# A nanobody against immunity protein 50: recognizing a tryptophan

A tryptophan on a β-strand offered its broad indole ring in the middle of this binding site, with an arginine-bearing helix on one side and two glutamates on a neighboring strand. The target was immunity protein 50 of a polymorphic toxin system from *Granulicella aggregans*, possibly a single domain of it, and the binder was a nanobody. All structures and binding effects here are model predictions, and experiments might show otherwise.

Target sequence: MQVLDIQGYSYEPSEGLLRTLNRSLVTSGGWVIDRRPISSTNYEFTLEIELRFVLDLYAGVIASGVELTRANHLAFTDLCTCRLHLKGSSELRQIIGIRLEVCFLSQQGSNALLHPGYSVA

Starting nanobody: QVQLVEYGGGSVQAGGYLRLSCVASGSTFDIELMGWYRQAPGKERELVASILRDGRTSYADSVKGRFTISRDNAKNTVYLQMNSLKPEDTAVYYCAANGVDDDFDPYWGQGTQVTVSS

Computed backbone of the complex, before any changes:
């Protein structure tokens, strides 16, 4: 199975955006296999999706408030517009994997995370 | 919490048909995506077919034209009609579901065996 690695960021609070992003991924036809924090500010979604839905997925990621690098915009557009050869026309699989990492820039709380009464949630 | 229960597995000869169903129970109002995975011995689990709440469907290439997925949203039930079965379709078939809110992990059924003999 082909896997695409995508990195993005957001200035929005993680709680709201992660919920909105998950909804966008699933309603686009993406199977969210896993979501995990990889640091205090970064989260990773692992998903599987049929290649023909990747345009809808891309639009949903942007609409959720995730900002993408230029390279990641290009990676998505290559999949959406001209990537028939990625399907392997003689192969029967059209499902791809995506690992989507989101960095939450507004939540860089260096000392706030050590405050006991604030960090319990 | 959502529980998924599969029905309809069994043994058939090549060229035959089976119909699987999967009933979701519990906190099911959040479920958006339902579908079927399968796992043959010694192989990785693979997505077979999926259906969104609005009825949009997806199929693996290996089953397209032979399998049809459908769903009854009022009953939280998904069906898989499997026609023109081949020995290569022999696997354990798992019902799966994703919600859209805070429970991000997919729900899985216990699986039902489908065996297609030549």
């Amino acid at each position: 199975m082909q896997v695409l690695d995508i990195q993005g960021y957001s200035y929005e609070p993680s709680e709201g955006l992660l919920r909105t992003l998950n909804r966008s991924l699933v309603t686009s036809g993406g199977w969210v296999i896993d979501r995990r924090p990889i640091s205090s500010t970064n989260y990773e979604f692992t998903l599987e999706i049929e290649l023909r839905f990747v345009l809808d997925l891309y639009a949903g990621v942007i609409a959720s408030g995730v900002e993408l690098t230029r390279a990641n915009h290009l990676a998505f557009t290559d999949l959406c517009t001209c990537r028939l050869h990625l399907k392997g026309s003689s192969e029967l699989r059209q499902i791809i994997g995506i690992r989507l990492e989101v960095c939450f820039l507004s939540q860089q709380g260096s000392n706030a995370l050590l405050h006991p009464g604030y960090s319990v949630a | 919490q959502v529980q998924l229960v599969e029905y309809g597995g069994g043994s058939v000869q090549a060229g035959g048909y089976l119909r699987l169903s999967c009933v979701a129970s519990g906190s099911t109002f959040d479920i958006e995506l339902m579908g079927w995975y399968r796992q043959a011995p010694g192989k990785e689990r693979e997505l077979v077919a999926s259906i969104l709440r609005d009825g949009r469907t997806s199929y693996a290439d290996s089953v397209k034209g032979r399998f049809t997925i459908s769903r009854d949203n009022a009953k939280n039930t998904v069906y898989l009609q499997m026609n023109s079965l081949k020995p290569e379709d022999t696997a354990v078939y798992y019902c799966a579901a994703n919600g859209v809110d805070d429970d991000f992990d997919p729900y899985w059924g216990q699986g039902t065996q489908v065996t297609v003999s030549s």

Residues are numbered sequentially along each chain, without an antibody numbering scheme. At the start, binder L33, Y37, L47, S50, A96 and N98 surrounded the tryptophan, target W31, while CDR3 reached along the helix to target N22, R23 and V26. Each variant carried one substitution in the reference, the best design up to that point.

## S50→L

The CDR2 substitution S50→L was predicted to weaken binding greatly. The serine had rested against target W31, and with leucine the complex could not be modelled reliably. Although leucine generally suits an aromatic neighbor, there was probably too little room for it here.

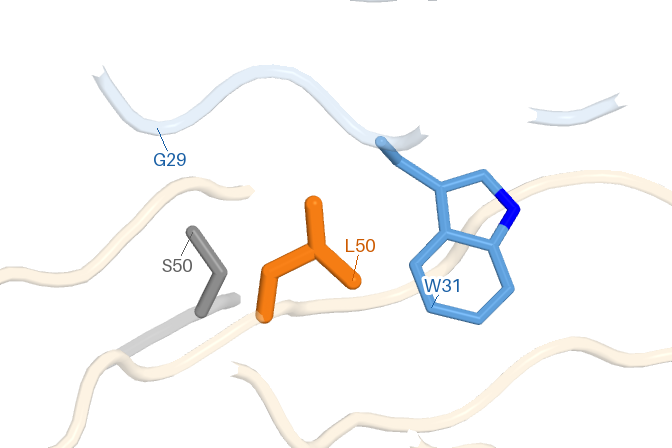
S50→L beside target G29 and W31, with the old side chain gray, the new one orange and target residues blue. Each close-up shows one of several predicted models, with close polar atoms joined by dashes; only those that persist from model to model count as bonds in the text.

## P106→L

With P106→L in CDR3, computed binding went up. Proline had contacted target I33, whereas leucine reached both I33 and W31. Fuller coverage of this nonpolar patch apparently outweighed the loss of a backbone hydrogen bond from binder V100 to target N22. This variant became the reference.

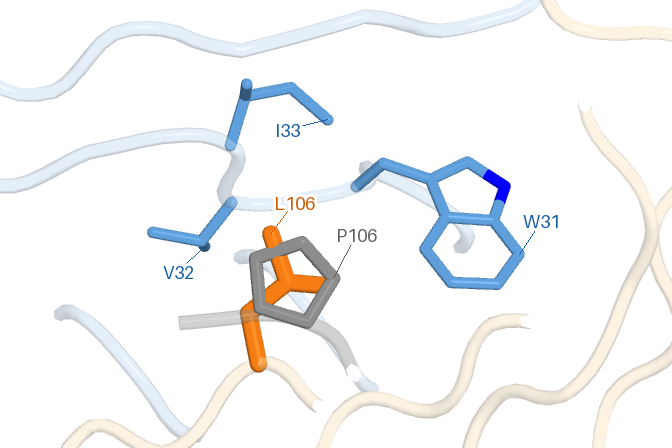
P106→L with target W31, V32 and I33.

## L106→S

L106→S ranked far worse. Serine made a hydrogen bond to the backbone of target V32 but gave up leucine's contacts with W31 and I33. Binder Y37 and L47 also lost hydrophobic contacts, suggesting that new polar bonds were poor compensation for a loosened nonpolar cluster.

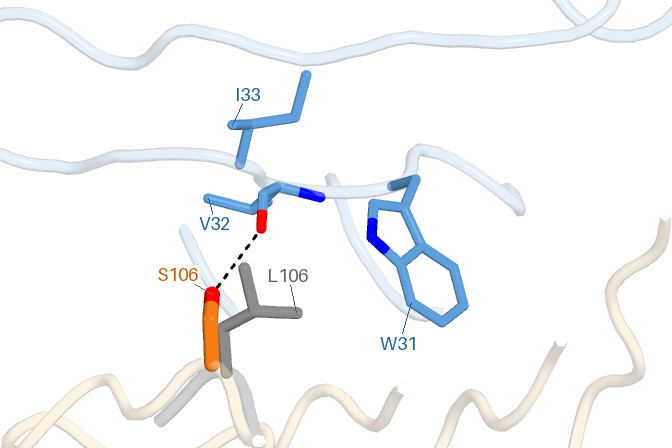
L106→S with target W31, V32 and I33.

## F104→Y

Computed binding went down with F104→Y in CDR3. Phenylalanine had lain against target R35. Tyrosine kept that contact and added target N22, while binder D105 gained a salt bridge to the same arginine. These gains left the decline unexplained, and the reference kept phenylalanine.

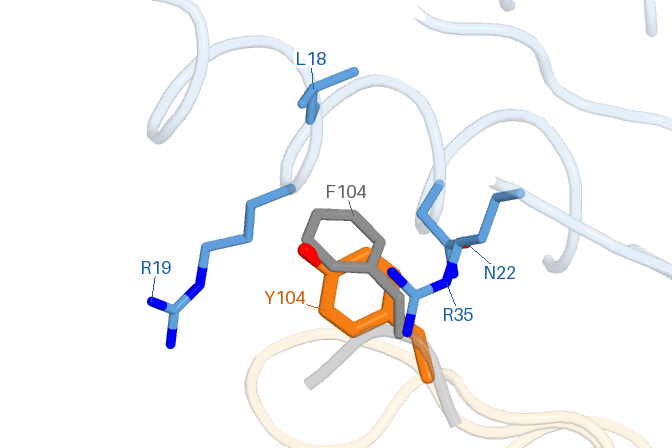
F104→Y among target L18, R19, N22 and R35.

## D102→Q

D102→Q, also in CDR3, left computed binding about the same. Aspartate had formed a salt bridge with target R19, which the neutral glutamine only grazed. The ion pair seemed to contribute little, as is common where water competes for charges. The reference was unchanged.

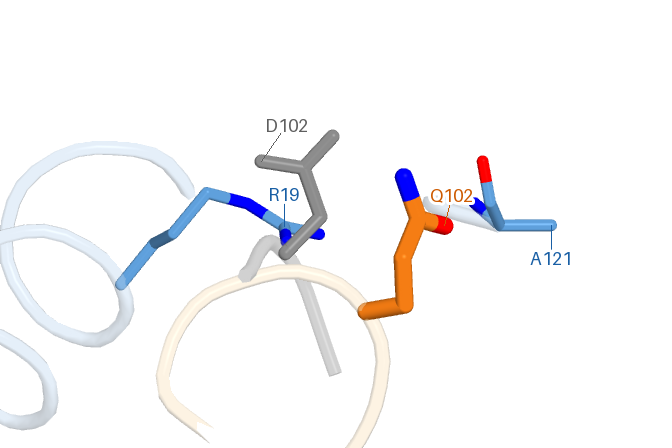
D102→Q near target R19 and A121.

## G35→R

The CDR1 substitution G35→R ranked much worse. Glycine had scarcely met target W31, whereas arginine lay against it and formed a salt bridge with target E48. However, binder Y37 lost its hydrogen bond to E48 and its contact with I33, and binder L47 left W31. The long side chain appeared to displace established partners.

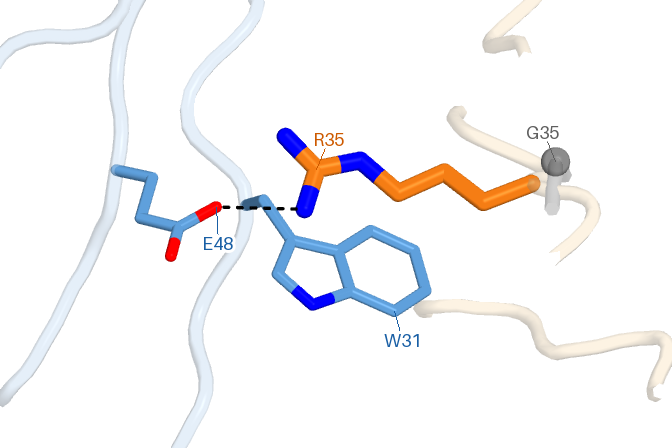
Binder G35→R with target W31 and E48.

## A97→W

A97→W in CDR3 was predicted to weaken binding. The tryptophan made no more than the marginal contact with target W31 that alanine had. Binder R45 gained a salt bridge to target E48, but binder Y37 and S58 lost packing against target I33 and E50, respectively. The extra bulk probably shifted the fit without adding useful surface.

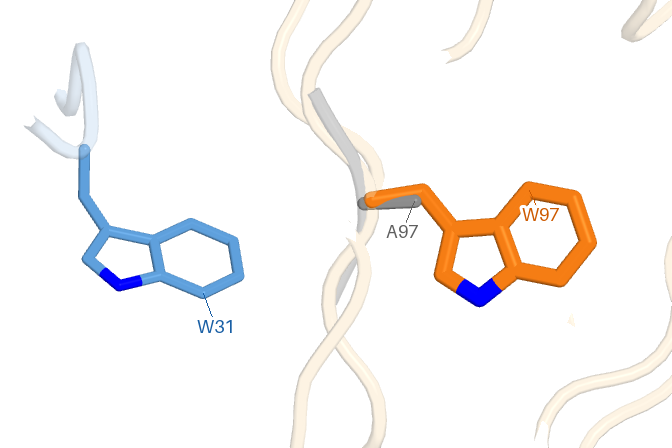
A97→W near target W31.

## V100→W

Placing tryptophan further along CDR3, V100→W, lowered computed binding. Valine had covered target R23 and V26 on the helix. Tryptophan retained R23 but lost V26, and the backbone hydrogen bond moved from R23 to N22. Binder R56 also lost its bond to the target T27 backbone. A compact side chain seemed to suit this helical surface better.

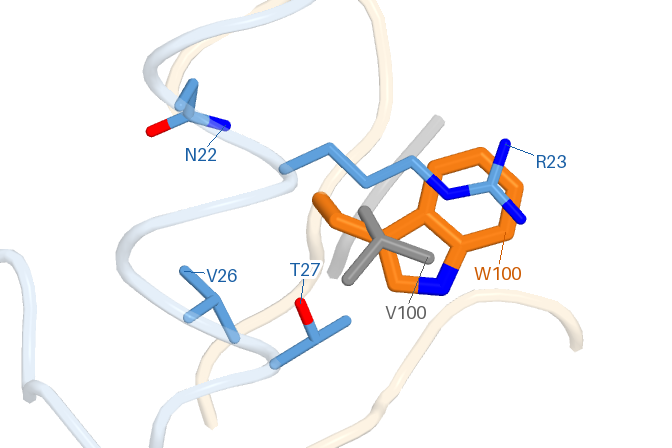
V100→W against target N22, R23, V26 and T27.

## L106→V

L106→V ranked about level with the reference. Valine, though one carbon smaller, still touched target W31 and I33, consistent with a patch that accepted more than one aliphatic shape. Leucine was retained.

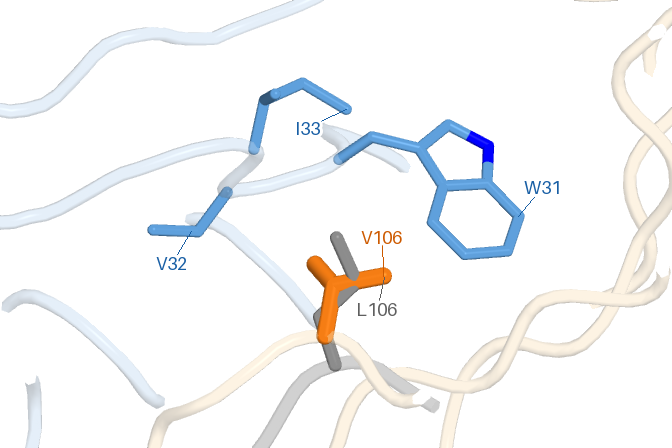
L106→V with target W31, V32 and I33.

## S50→Y

Computed binding fell steeply with S50→Y. Tyrosine kept serine's contact with target W31 and reached target G29, forming a hydrogen bond to its backbone. Meanwhile binder Y37 lost its bond to target E48, and binder L47 parted from target I95. As with leucine, a larger side chain probably crowded the interface.

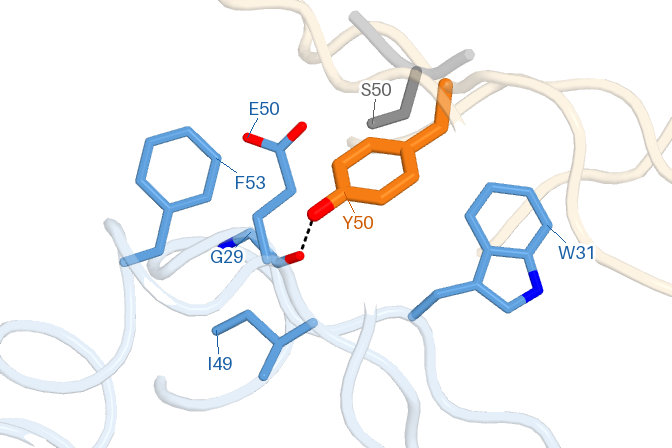
Binder S50→Y near target G29, W31, E50 and F53.

## S58→K

S58→K in CDR2 was predicted to weaken binding severely. Serine had sat against target E50 and shared a hydrogen bond with it. Lysine offered a complementary charge, yet no dependable binding geometry emerged, perhaps because it was too long for so close an approach.

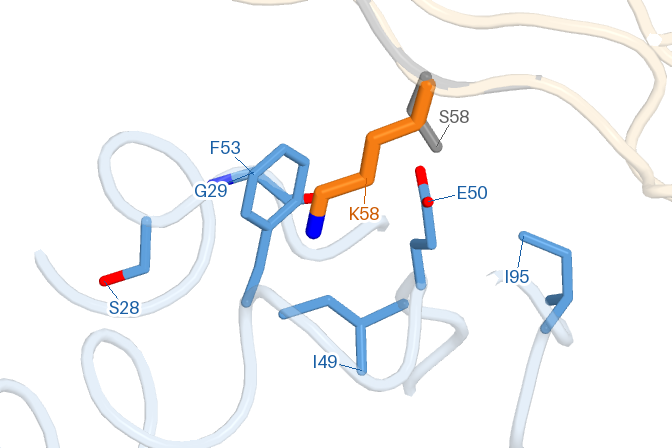
S58→K laid onto the earlier design's pose, near target E50, F53 and I95.

## L33→E

L33→E in CDR1 ranked far below the reference. Leucine had supplied a nonpolar face to target W31, and the glutamate variant could not be placed with confidence. Burying a carboxylate beside the indole would probably cost hydration with little in return.

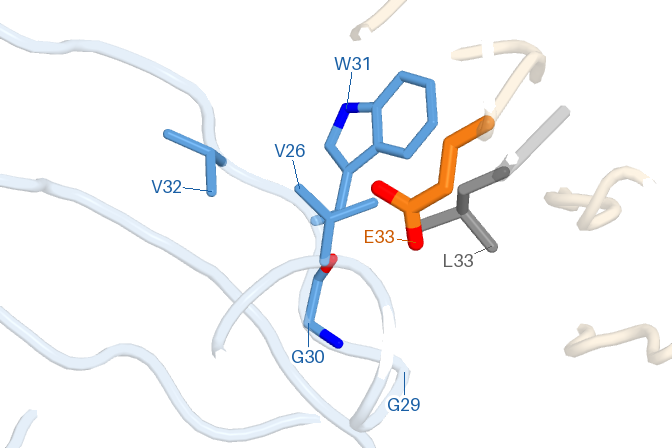
L33→E near target V26, G30 and W31.

## G35→L

With G35→L, computed binding dropped sharply. Glycine had been at the very edge of contact with target W31, and leucine left the docking uncertain. Since charged and nonpolar replacements both fared badly, the likely asset of glycine was the space it left open.

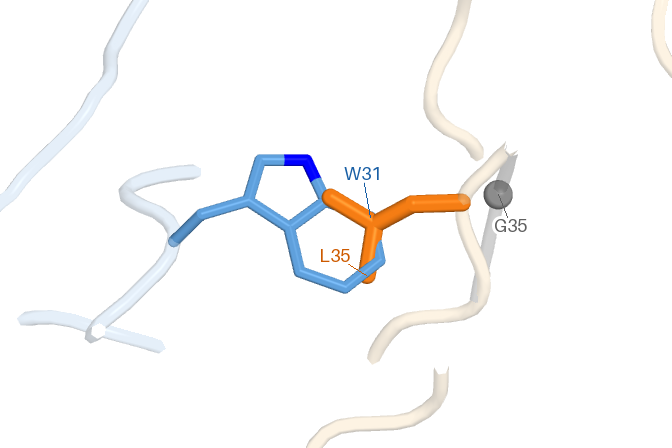
Binder G35→L laid onto the earlier design's pose, beside target W31.

## L106→I

L106→I was predicted to strengthen binding. Isoleucine contacted target W31 and I33 just as leucine had, and binder N98 gained packing against target V32. A subtly better fit was plausible, but branching near the backbone could not be the whole reason, since valine had brought no gain. Isoleucine was carried forward.

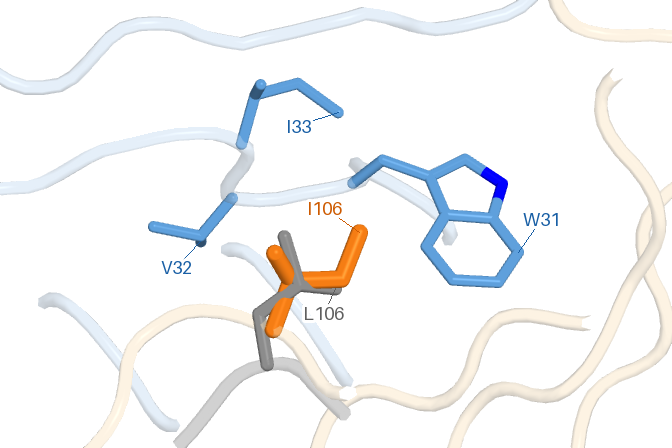
L106→I with target W31, V32 and I33.

## S58→G

S58→G ranked far worse than the new reference. Serine had nestled against target E50, whereas glycine only brushed E50 and R52. Removing the side chain probably sacrificed a close fit and may also have made the backbone more flexible.

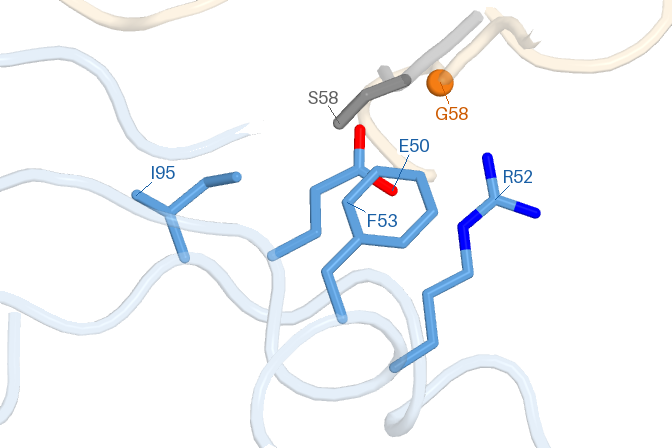
S58→G near target E50, R52, F53 and I95.

## S58→R

S58→R sent computed binding far down. Serine's contact with target E50 gave way to a complex with no trustworthy orientation. As with lysine, an opposite charge apparently could not make up for excess length.

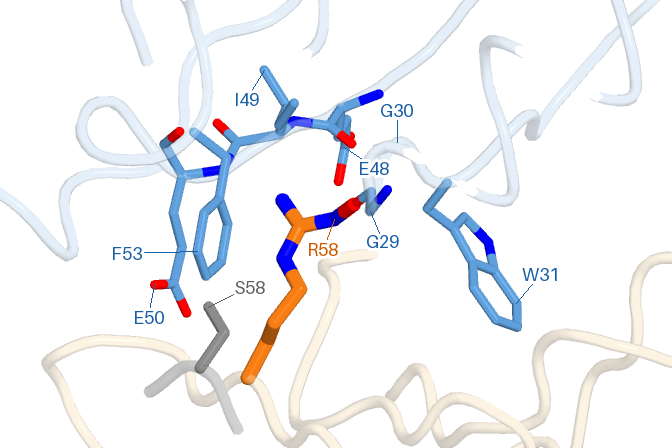
S58→R near target W31, E48, E50 and F53.

## F104→Y with I106

Applied to the isoleucine-containing reference, F104→Y was predicted to strengthen binding. Here phenylalanine had lacked any consistent target contact. Tyrosine lay against target R19, N22 and R35, with a backbone hydrogen bond to R35, and binder W108 gained contact with target I33, although a few contacts elsewhere lapsed. An aromatic ring with a polar tip can suit arginine-rich surroundings. Yet the same substitution had ranked worse alongside L106, so its value may have depended on how residue 106 set the loop. This variant became the reference.

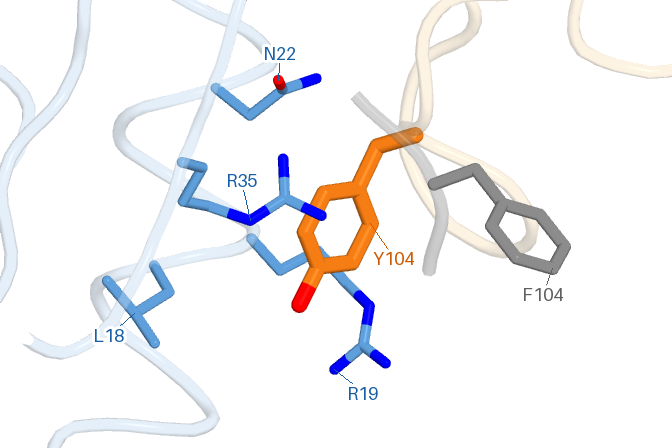
F104→Y with the old binder laid onto the new pose, among target L18, R19, N22 and R35.

## S58→G with Y104 and I106

In this background, S58→G was predicted to weaken binding greatly. Serine's hydrogen bond to target E50 was reduced to a glancing contact. Binder S50 and R56 also lost their hydrogen bonds to target W31 and the T27 backbone, suggesting that serine 58 helped hold CDR2 in place.

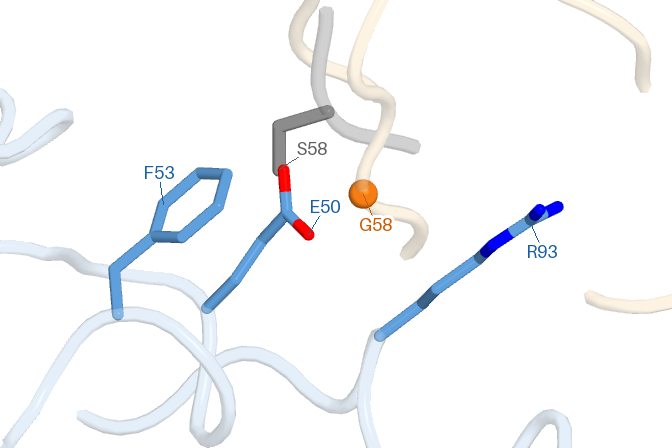
S58→G near target E50, F53 and R93.

## N98→R

The CDR3 substitution N98→R ranked much worse. Asparagine had fitted against target V26 and W31 while forming a hydrogen bond to the V32 backbone. Arginine yielded no credible arrangement of the complex, probably being too long to reproduce that short-range fit.

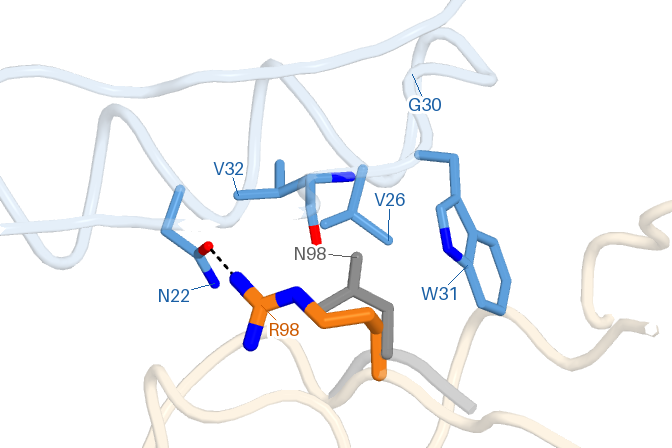
N98→R near target N22, V26, W31 and V32.

## The final design

The best design overall carried F104→Y/P106→I. It ranked far better than the starting nanobody, and its interface was predicted with confidence.

Final nanobody: QVQLVEYGGGSVQAGGYLRLSCVASGSTFDIELMGWYRQAPGKERELVASILRDGRTSYADSVKGRFTISRDNAKNTVYLQMNSLKPEDTAVYYCAANGVDDDYDIYWGQGTQVTVSS

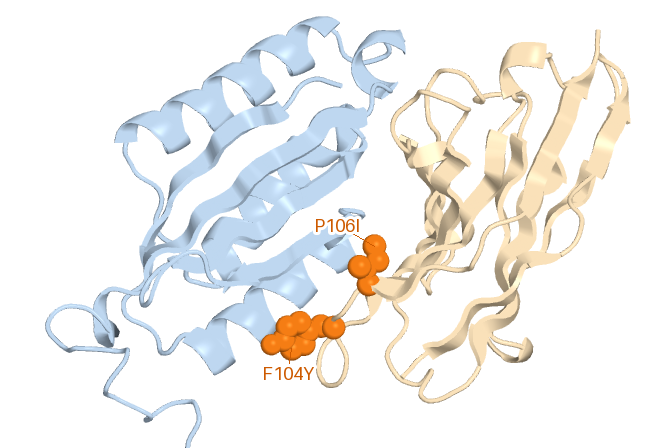
The final complex, with the target pale blue, the binder pale orange and the side chains that differ from the start as orange spheres.

## What this target wants from a binder

The predictions favored a snug, largely nonpolar enclosure for target W31. Binder L33, Y37 and L47 lined it, with small residues at binder positions 35 and 50 apparently leaving room for the ring. Position 106 called for an aliphatic side chain spanning target W31 and I33, with isoleucine the best of those tried.

Around this core, the modelled interface favored short polar side chains: binder N98 for the target V32 backbone and binder S58 for target E50. Along the helix, compact V100 was preferred to tryptophan, and the charge on D102 was dispensable. Tyrosine at 104 suited target R19, N22 and R35, but ranked better only alongside I106.

The predictions argued against added bulk at binder positions 35, 50, 97 and 100, a carboxylate at 33, serine at 106, glycine at 58, and long basic side chains at 58 or 98. A new salt bridge or hydrogen bond generally did not improve computed binding when it came at the expense of the existing fit around the tryptophan.